Fitting a nanobody to the loops of an ACR family protein

A surface made mostly of loops poses a mixed chemical problem. At this site on an ACR family protein from Pseudomonadota, prolines, alanines and a tryptophan lie among charged side chains and exposed backbone. A binder has to cover the nonpolar patches while leaving the polar groups either a partner or access to water.

Here is the target sequence: MLFLLAGCSGPAPTPSKAAAVELQGQRFSVELATDDASRQHGLMMRTALAPDRGMLFVFPRTGPQAFWMKNTLIPLDILYFDAGRRLVSMQVDVPPCKADPCPTYPSDAPAIYVLELSAGTARRIGAKPGDVLKIEGDIGPVR

The starting binder is a 120-residue nanobody: QVQLVESGGGLVQAGGSLRLSCAASGSIDHLIFMGWYRQAPGKQRELVAAITWTGKAFYGDFVKGRFTISRGNAKNTVYLQMNSLSVEDTAVYYCAAKAFWYYDDYADYWGQGTQVTVSS

Predicted complex (target, then binder):
Amino acid sequence: MLFLLAGCSGPAPTPSKAAAVELQGQRFSVELATDDASRQHGLMMRTALAPDRGMLFVFPRTGPQAFWMKNTLIPLDILYFDAGRRLVSMQVDVPPCKADPCPTYPSDAPAIYVLELSAGTARRIGAKPGDVLKIEGDIGPVR
Amino acid sequence: QVQLVESGGGLVQAGGSLRLSCAASGSIDHLIFMGWYRQAPGKQRELVAAITWTGKAFYGDFVKGRFTISRGNAKNTVYLQMNSLSVEDTAVYYCAAKAFWYYDDYADYWGQGTQVTVSS
Repeated sequence: MLFLLAGCSGPAPTPSKAAAVELQGQRFSVELATDDASRQHGLMMRTALAPDRGMLFVFPRTGPQAFWMKNTLIPLDILYFDAGRRLVSMQVDVPPCKADPCPTYPSDAPAIYVLELSAGTARRIGAKPGDVLKIEGDIGPVR
Repeated sequence: QVQLVESGGGLVQAGGSLRLSCAASGSIDHLIFMGWYRQAPGKQRELVAAITWTGKAFYGDFVKGRFTISRGNAKNTVYLQMNSLSVEDTAVYYCAAKAFWYYDDYADYWGQGTQVTVSS
């Protein structure tokens, strides 16, 4: 019996980039933010984030990073990694922000990868500076 | 939108000094940092120095204390004092800024670049 998949004539959805990362022996399925548009959007307007999910932001060059929680409805842990994929600093239990001005949460050192996880995850897995982020799969082009 | 204008590049002998300036205009209230990146032929653009809106300074590893970034009194200008220059410092130096992505683009802003050439 041939099974046919229907639905090809409307606007095609753009495939989301997905990858997996490992930190402290724990695996997370992540969405990738590898260009200005996806980094700008981030996890805005999400009402939940599962404990084994996250978003990996990848920048085209190492530099100071600072994140804010404007339009982010759930609390997050923000983990900053250098070009060697080593954790250099983190901001944990970062609360949502509903009104300007929103605080910024900077890295303590230059970074190029930033991992956002649900709040409390960094404590649960015992993440600490120097921990190595393993990235599974191809990140693709970074813009 | 943010516009960045560099000045101060040029030719200098090894061991010498240069001071680069960058002035920002436009929507500068949301800048995370201003700073300098450089690019030598055949290499990728790399961080030289950055200063955040709160005044914290960051440097690339190769700087090794030779360069100092500072902010001008008007807070829309940053300076890079470069001392003890060597031939390896020859590159195009770009002023850079990064802003929050609220309703602005989440993007790096770049100046046109200023050439620094260190002769032996």

Every structure and binding effect here comes from computation rather than experiment. Residues are numbered sequentially along each chain, not by an antibody scheme.

In the starting model, all three of the nanobody's binding loops, the CDRs, meet the target. Binder F33, A50 and F58 gather around target P64, while F100 lies against target W68 and T104. The framework joins in: binder L47 meets target P110, and Y37 and W110 rest on target R61, which also forms a salt bridge with binder D108. Each variant below makes its substitutions in the binder, starting from the best design so far.

Does D105P, in CDR3, improve binding to the target? Yes, binding is predicted to improve. The aspartate only grazes target Q40, whereas the proline sits against both Q40 and W68, and binder Y102 gains a backbone hydrogen bond to target K70. Proline removes a charge and restricts the backbone, which may settle the loop against the tryptophan. D105P is carried forward.

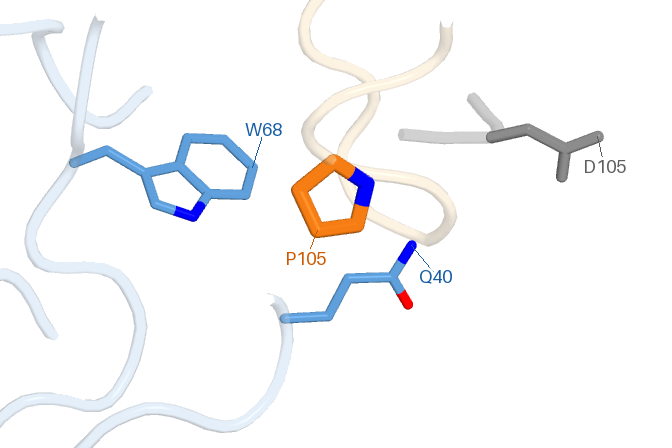
D105P beside target Q40 and W68, with the old binder laid onto the new pose, the old side chain gray, the new one orange and target residues blue. These views use one predicted model apiece and draw its polar contacts as dashes; the text goes by what most predictions agree on, which may be fewer bonds.

How would binding shift if the binder took on F33I in CDR1 and Y103A in CDR3? It is predicted to weaken sharply. Beforehand, F33 rests on target P64 and Y103 just brushes target K70. Afterward, the binder cannot be placed reliably. Losing a ring against the proline is a plausible cause, but the two substitutions cannot be separated, and neither is kept.

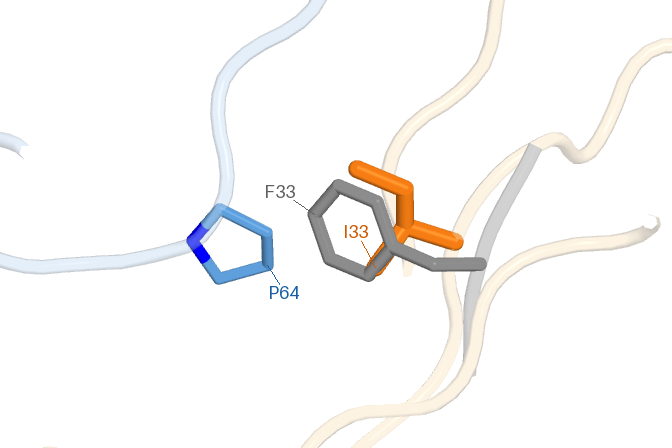
F33I with target P64.

True or false: with F100L in CDR3, the binder no longer binds as well as the best design so far? False, it is predicted to bind about as well. Leucine keeps the phenylalanine's contacts with target W68 and T104 but loses A66, and binder Y106 slips off target Q40. A smaller nonpolar side chain seems adequate here, but with no gain, F100 stays.

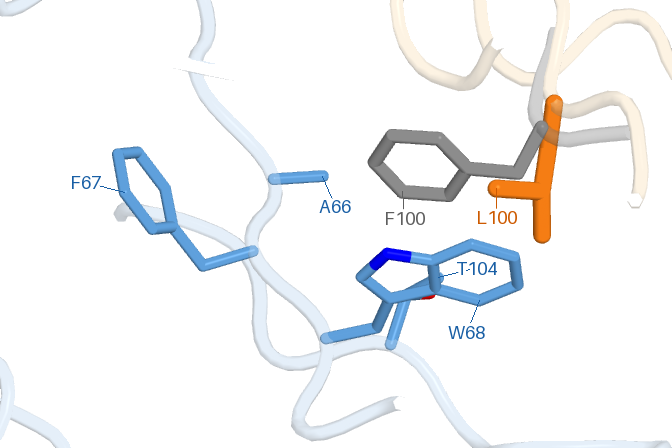
F100L among target A66, F67, W68 and T104.

Will Y102G, also in CDR3, let the binder engage the target more strongly? No, less strongly, according to the prediction. The tyrosine lies against target K70 and D100, and its backbone hydrogen bonds to K70. Glycine has only a faint contact with target W68. Removing the ring probably costs packing and loosens the backbone too, so Y102 is retained.

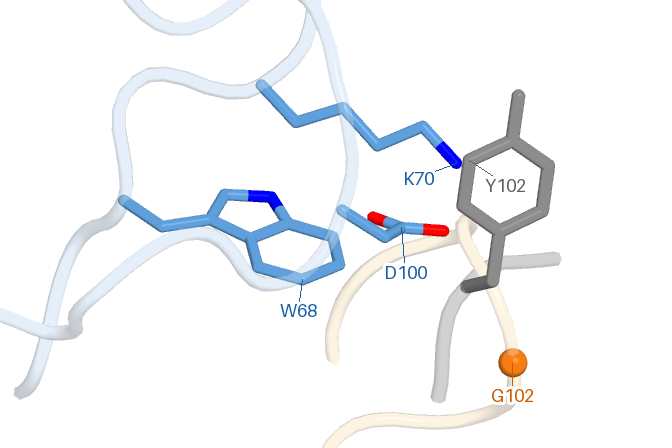
Y102G near target W68, K70 and D100.

If the binder carried Y106A in CDR3, would its binding get stronger? No, predicted binding stays about the same. The tyrosine leans on target R39, Q40 and F67, while alanine makes no lasting contact. The contacts do not explain why that loss costs so little. The substitution is not adopted.

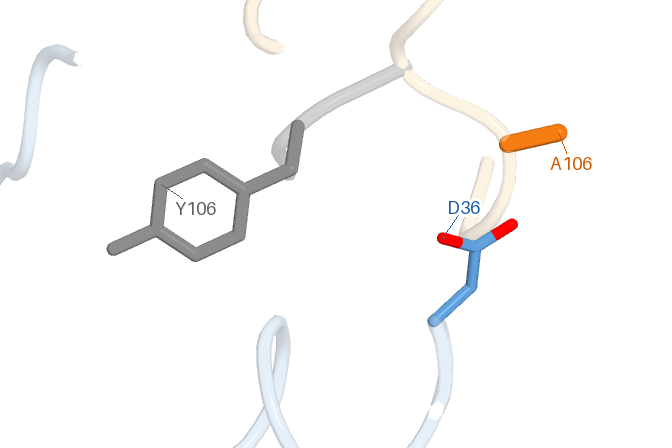
Y106A with target D36, the old binder overlaid on the new pose.

What would I32P in CDR1 and Y103F in CDR3 do to complex formation? It is predicted to be strongly disfavoured. I32 originally skims target A66 and T104, and Y103 skims target K70, but the variant has no trustworthy bound arrangement to compare. Proline might distort CDR1 next to binder F33, though the lost tyrosine hydroxyl could also matter. Both are dropped.

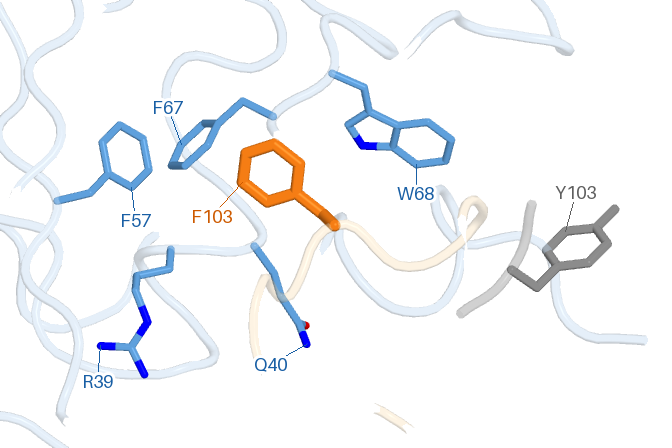
Y103F with target R39, Q40, F57, F67 and W68, the old binder overlaid on the new pose.

Does pairing D104G with A107K in CDR3 improve binding? Yes, the computed binding is better. D104 makes only slight contact with target Q40, whereas glycine forms a backbone hydrogen bond to it, as the aspartate did in the starting design. Position 107 has no persistent target contact as alanine or lysine. Elsewhere, binder T52 settles on target P64, while binder K56 and Y102 lose their packing on target D108 and K70, respectively.

Glycine's flexibility may help the loop turn beside P105, and the pair also makes the loop less negative. Neither substitution can take the credit alone, and both join the best design so far.

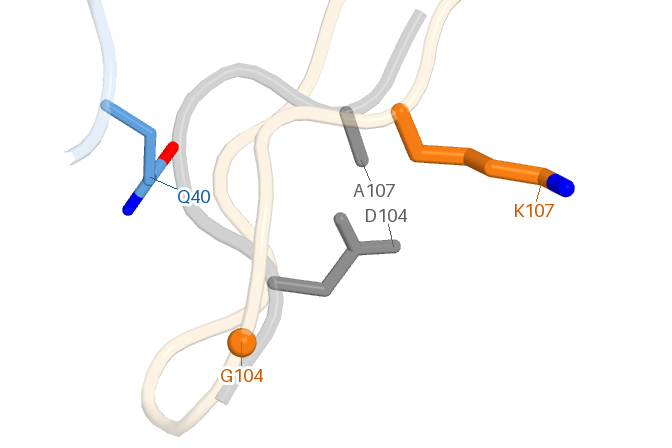
D104G and A107K with target Q40.

How would binding shift if this altered loop took on Y102G? It is expected to weaken. The tyrosine now rests on target W68 and hydrogen bonds to the backbone of target C102. Glycine hardly reaches W68, and binder T52 comes away from target P64. Glycine has now fared worse in two settings, suggesting that the tyrosine is useful even as its partners change. Y102 stays.

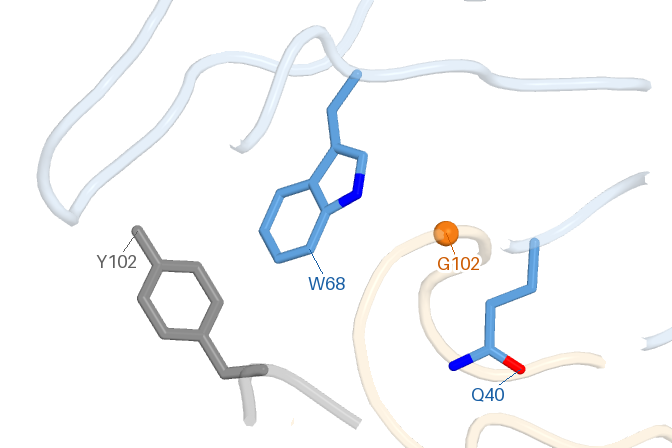
Y102G with target Q40 and W68, the old binder overlaid on the new pose.

True or false: with K98Y, at the base of CDR3, the binder no longer binds as well? True, it is predicted to bind less well. Lysine lightly touches target F59 and Q65, and tyrosine only brushes P64. Binder K56 and F58 gain contacts with target D108 and S107, respectively, and the binder's own D108 forms its salt bridge with target R61. However, binder I32 leaves target A66 and binder T52 leaves P64. The bulky ring may shift the fit unfavourably, and K98 is retained.

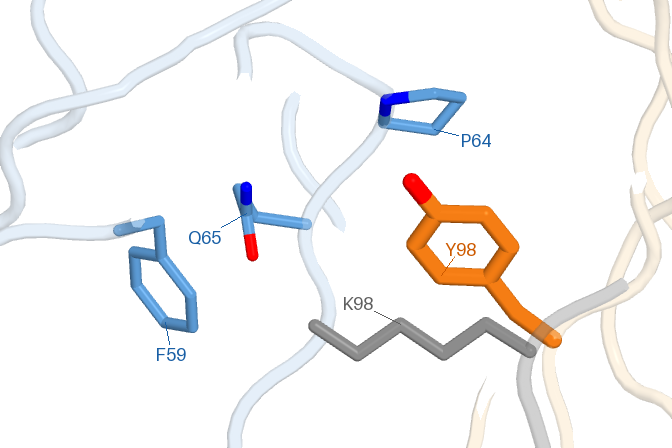
K98Y near target F59, P64 and Q65.

Will Y103G let the binder engage the target more strongly? No, about as strongly in the model. This CDR3 tyrosine only grazes target K70 and D100, and glycine is similarly marginal near Q40, W68 and K70. Unlike its neighbour Y102, it appears to contribute little through its ring. The best design so far is unchanged.

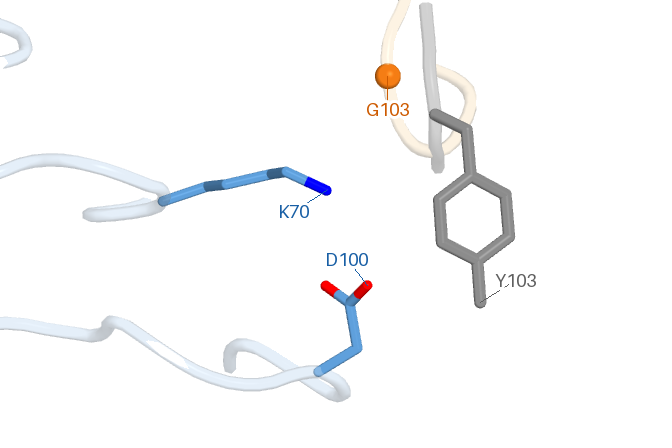
Y103G near target K70 and D100.

If the binder carried F33Y in CDR1 and P105N in CDR3, would binding get stronger? No, it is predicted to weaken instead. Either ring at position 33 sits on target P64, and asparagine lies more fully against target Q40 than the proline now does. Binder K56 gains a salt bridge with target D108, while binder T52 loses P64. The added hydroxyl or a less rigid loop could be responsible, and neither substitution is kept.

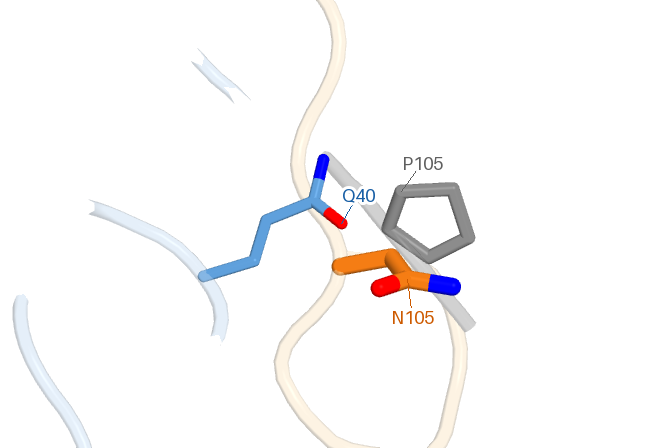
P105N beside target Q40.

What would F58I, in CDR2, do to complex formation? It is predicted to be disfavoured. Phenylalanine spans target P64, D108, A109 and P110, but isoleucine holds only A109 and P110. Binder T52 also loses P64, although binder L47 picks it up and K56 forms a salt bridge with target D108. Isoleucine is shorter and branches near the backbone, so it probably cannot bridge the two target loops. It is set aside.

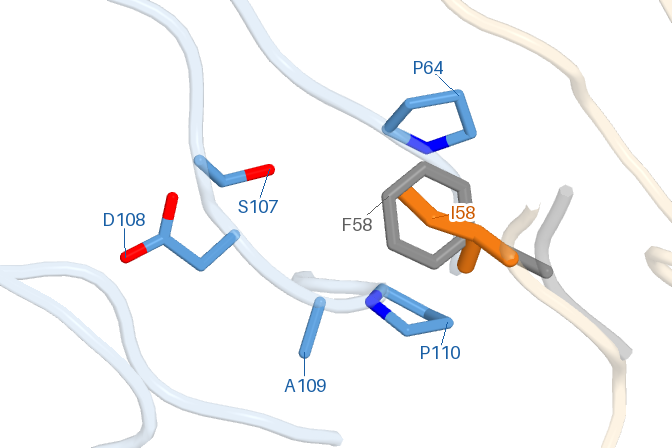
F58I with target P64, S107, D108, A109 and P110.

Does F58M improve binding to the target? Yes, modelled binding improves. Methionine covers the same target residues as phenylalanine, P64, D108, A109 and P110, and binder W53 gains a contact with target A66. A long, unbranched side chain may supply the reach that isoleucine lacks while adapting to the surface better than a rigid ring. F58M is carried forward.

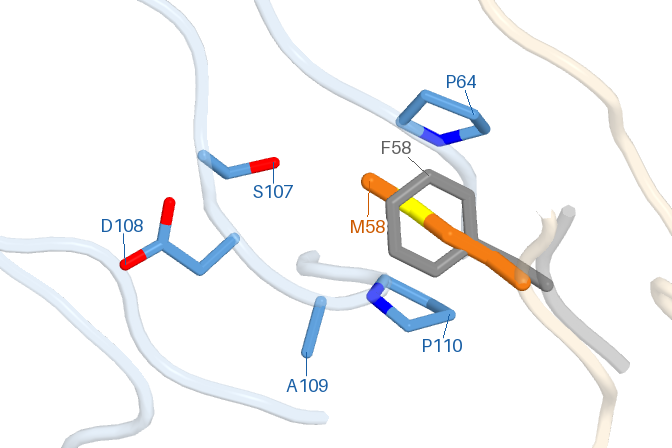
F58M with target P64, S107, D108, A109 and P110.

How would binding shift with Y103G, now that M58 is in place? It is expected to stay much the same. The tyrosine has only a glancing contact with target D100, and glycine has no consistent one. This again suggests a side chain at the fringe of the interface. With nothing gained, Y103 remains.

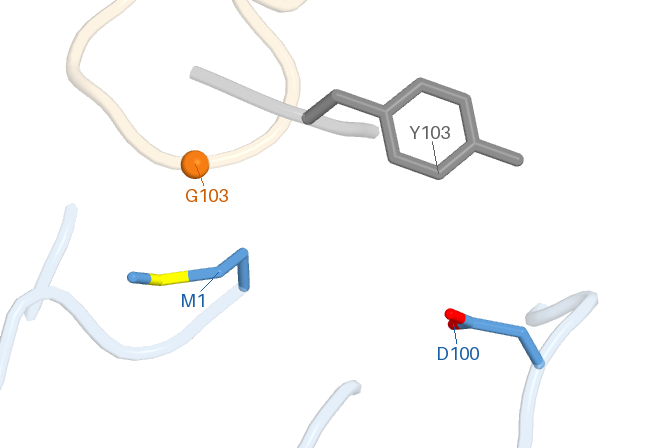
Y103G with target M1 and D100.

True or false: with Y106A, the current design no longer binds as well? True, predicted binding is weaker. The tyrosine merely skims target Q40 and A66, and alanine makes no stable contact, but the changes spread. Binder T52 loses target P64, and W53 loses target A66 and P106. Meanwhile binder F33 gains target Q65 and P106, and L47 gains P64. Since this substitution was neutral earlier, the tyrosine may support the particular fit that has developed since. Y106 stays.

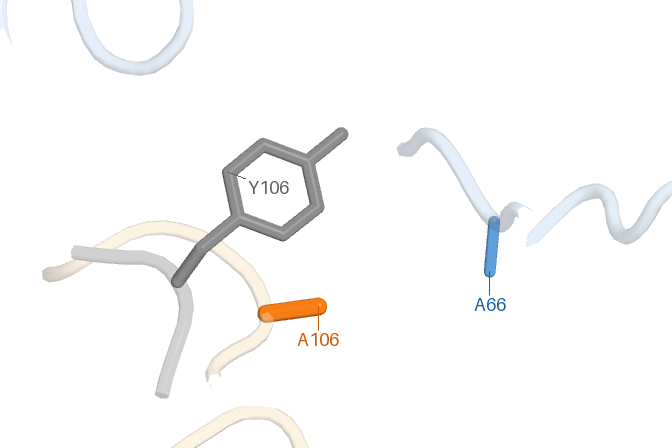
Y106A with target A66, the old binder overlaid on the new pose.

Will T52A in CDR2 and G104N in CDR3 let the binder engage more strongly? No, the prediction is for weaker binding. Alanine gives up the threonine's contact with target P64, while asparagine still hydrogen bonds to target Q40, replacing glycine's backbone bond. Binder P105 gains target Q40 and W68, and Y106 gains target F67. However, binder I32 and W53 lose target A66, and W53 also loses target P106. The CDR3 gains may not offset these losses, though neither substitution can be singled out. Both are discarded.

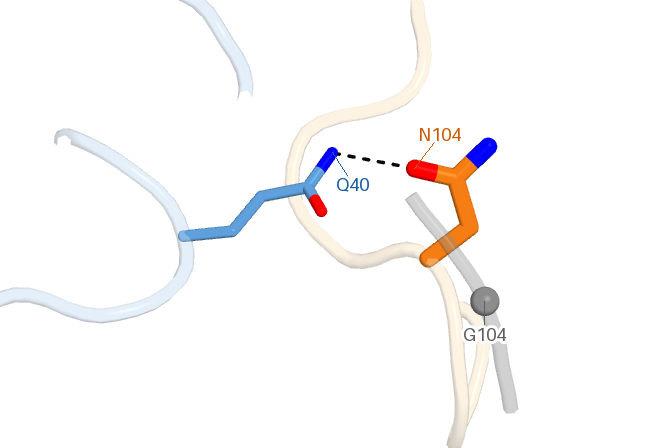
G104N beside target Q40.

If the binder carried M58F in CDR2 and W101Y in CDR3, would binding get stronger? No, it is computed to weaken. Phenylalanine meets the same target residues as methionine, but binder W53 loses target A66. Position 101 trades a faint contact with target Q40 for one with W68, and binder D108 comes close to the like-charged target D36. Undoing the favourable F58M probably contributes, while the effect of W101Y alone is unknown. Neither is kept.

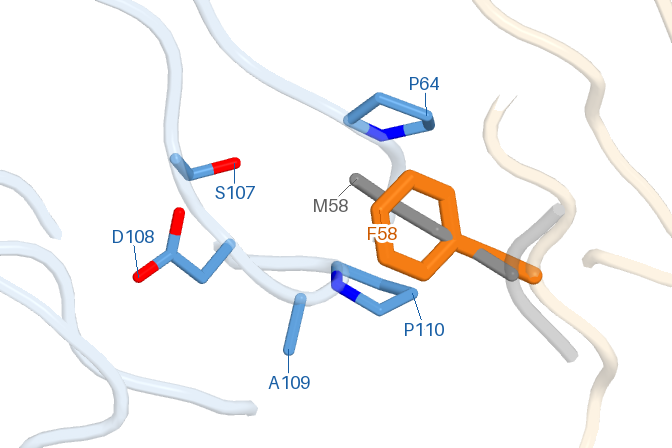
M58F with target P64, S107, D108, A109 and P110.

The best design overall carries F58M, D104G, D105P and A107K. It is predicted to bind far better than the starting nanobody, and its interface is modelled with confidence.

Its sequence is: QVQLVESGGGLVQAGGSLRLSCAASGSIDHLIFMGWYRQAPGKQRELVAAITWTGKAMYGDFVKGRFTISRGNAKNTVYLQMNSLSVEDTAVYYCAAKAFWYYGPYKDYWGQGTQVTVSS

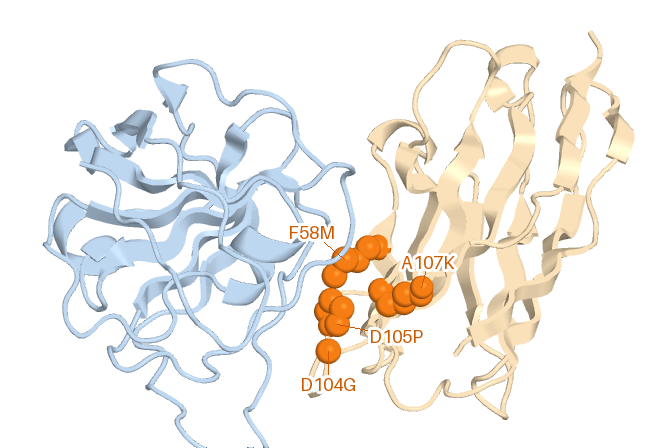
The whole final complex, with the target pale blue, the binder pale orange and the side chains that differ from the start as orange spheres.

The predictions favour a binder that closes around target P64, here using F33, A50, T52 and M58. Position 58 seems to need nonpolar reach and flexibility to extend across to target D108, A109 and P110: methionine does better than phenylalanine, and isoleucine does worse. Binder I32 and W53 cover target A66 nearby. Many variants with weaker predicted binding lose contact with A66, or between T52 and P64, and a new salt bridge elsewhere does not rescue them. Binder Y37, W110 and D108 surround target R61 with aromatic rings and a negative charge, and L47 covers target P110, though these positions go untested.

In CDR3, the predictions favour a nonpolar side chain at 100, tyrosine at 102 against target W68, and proline at 105. Glycine at 104, whose backbone bonds to target Q40, is favoured together with lysine at 107, while position 103 tolerates losing its ring. They argue against glycine at 102, tyrosine at 98 and, in the final setting, alanine at 106. Binder I32 and F33 also deserve caution, since every variant that alters them fares worse, although each carries a second substitution.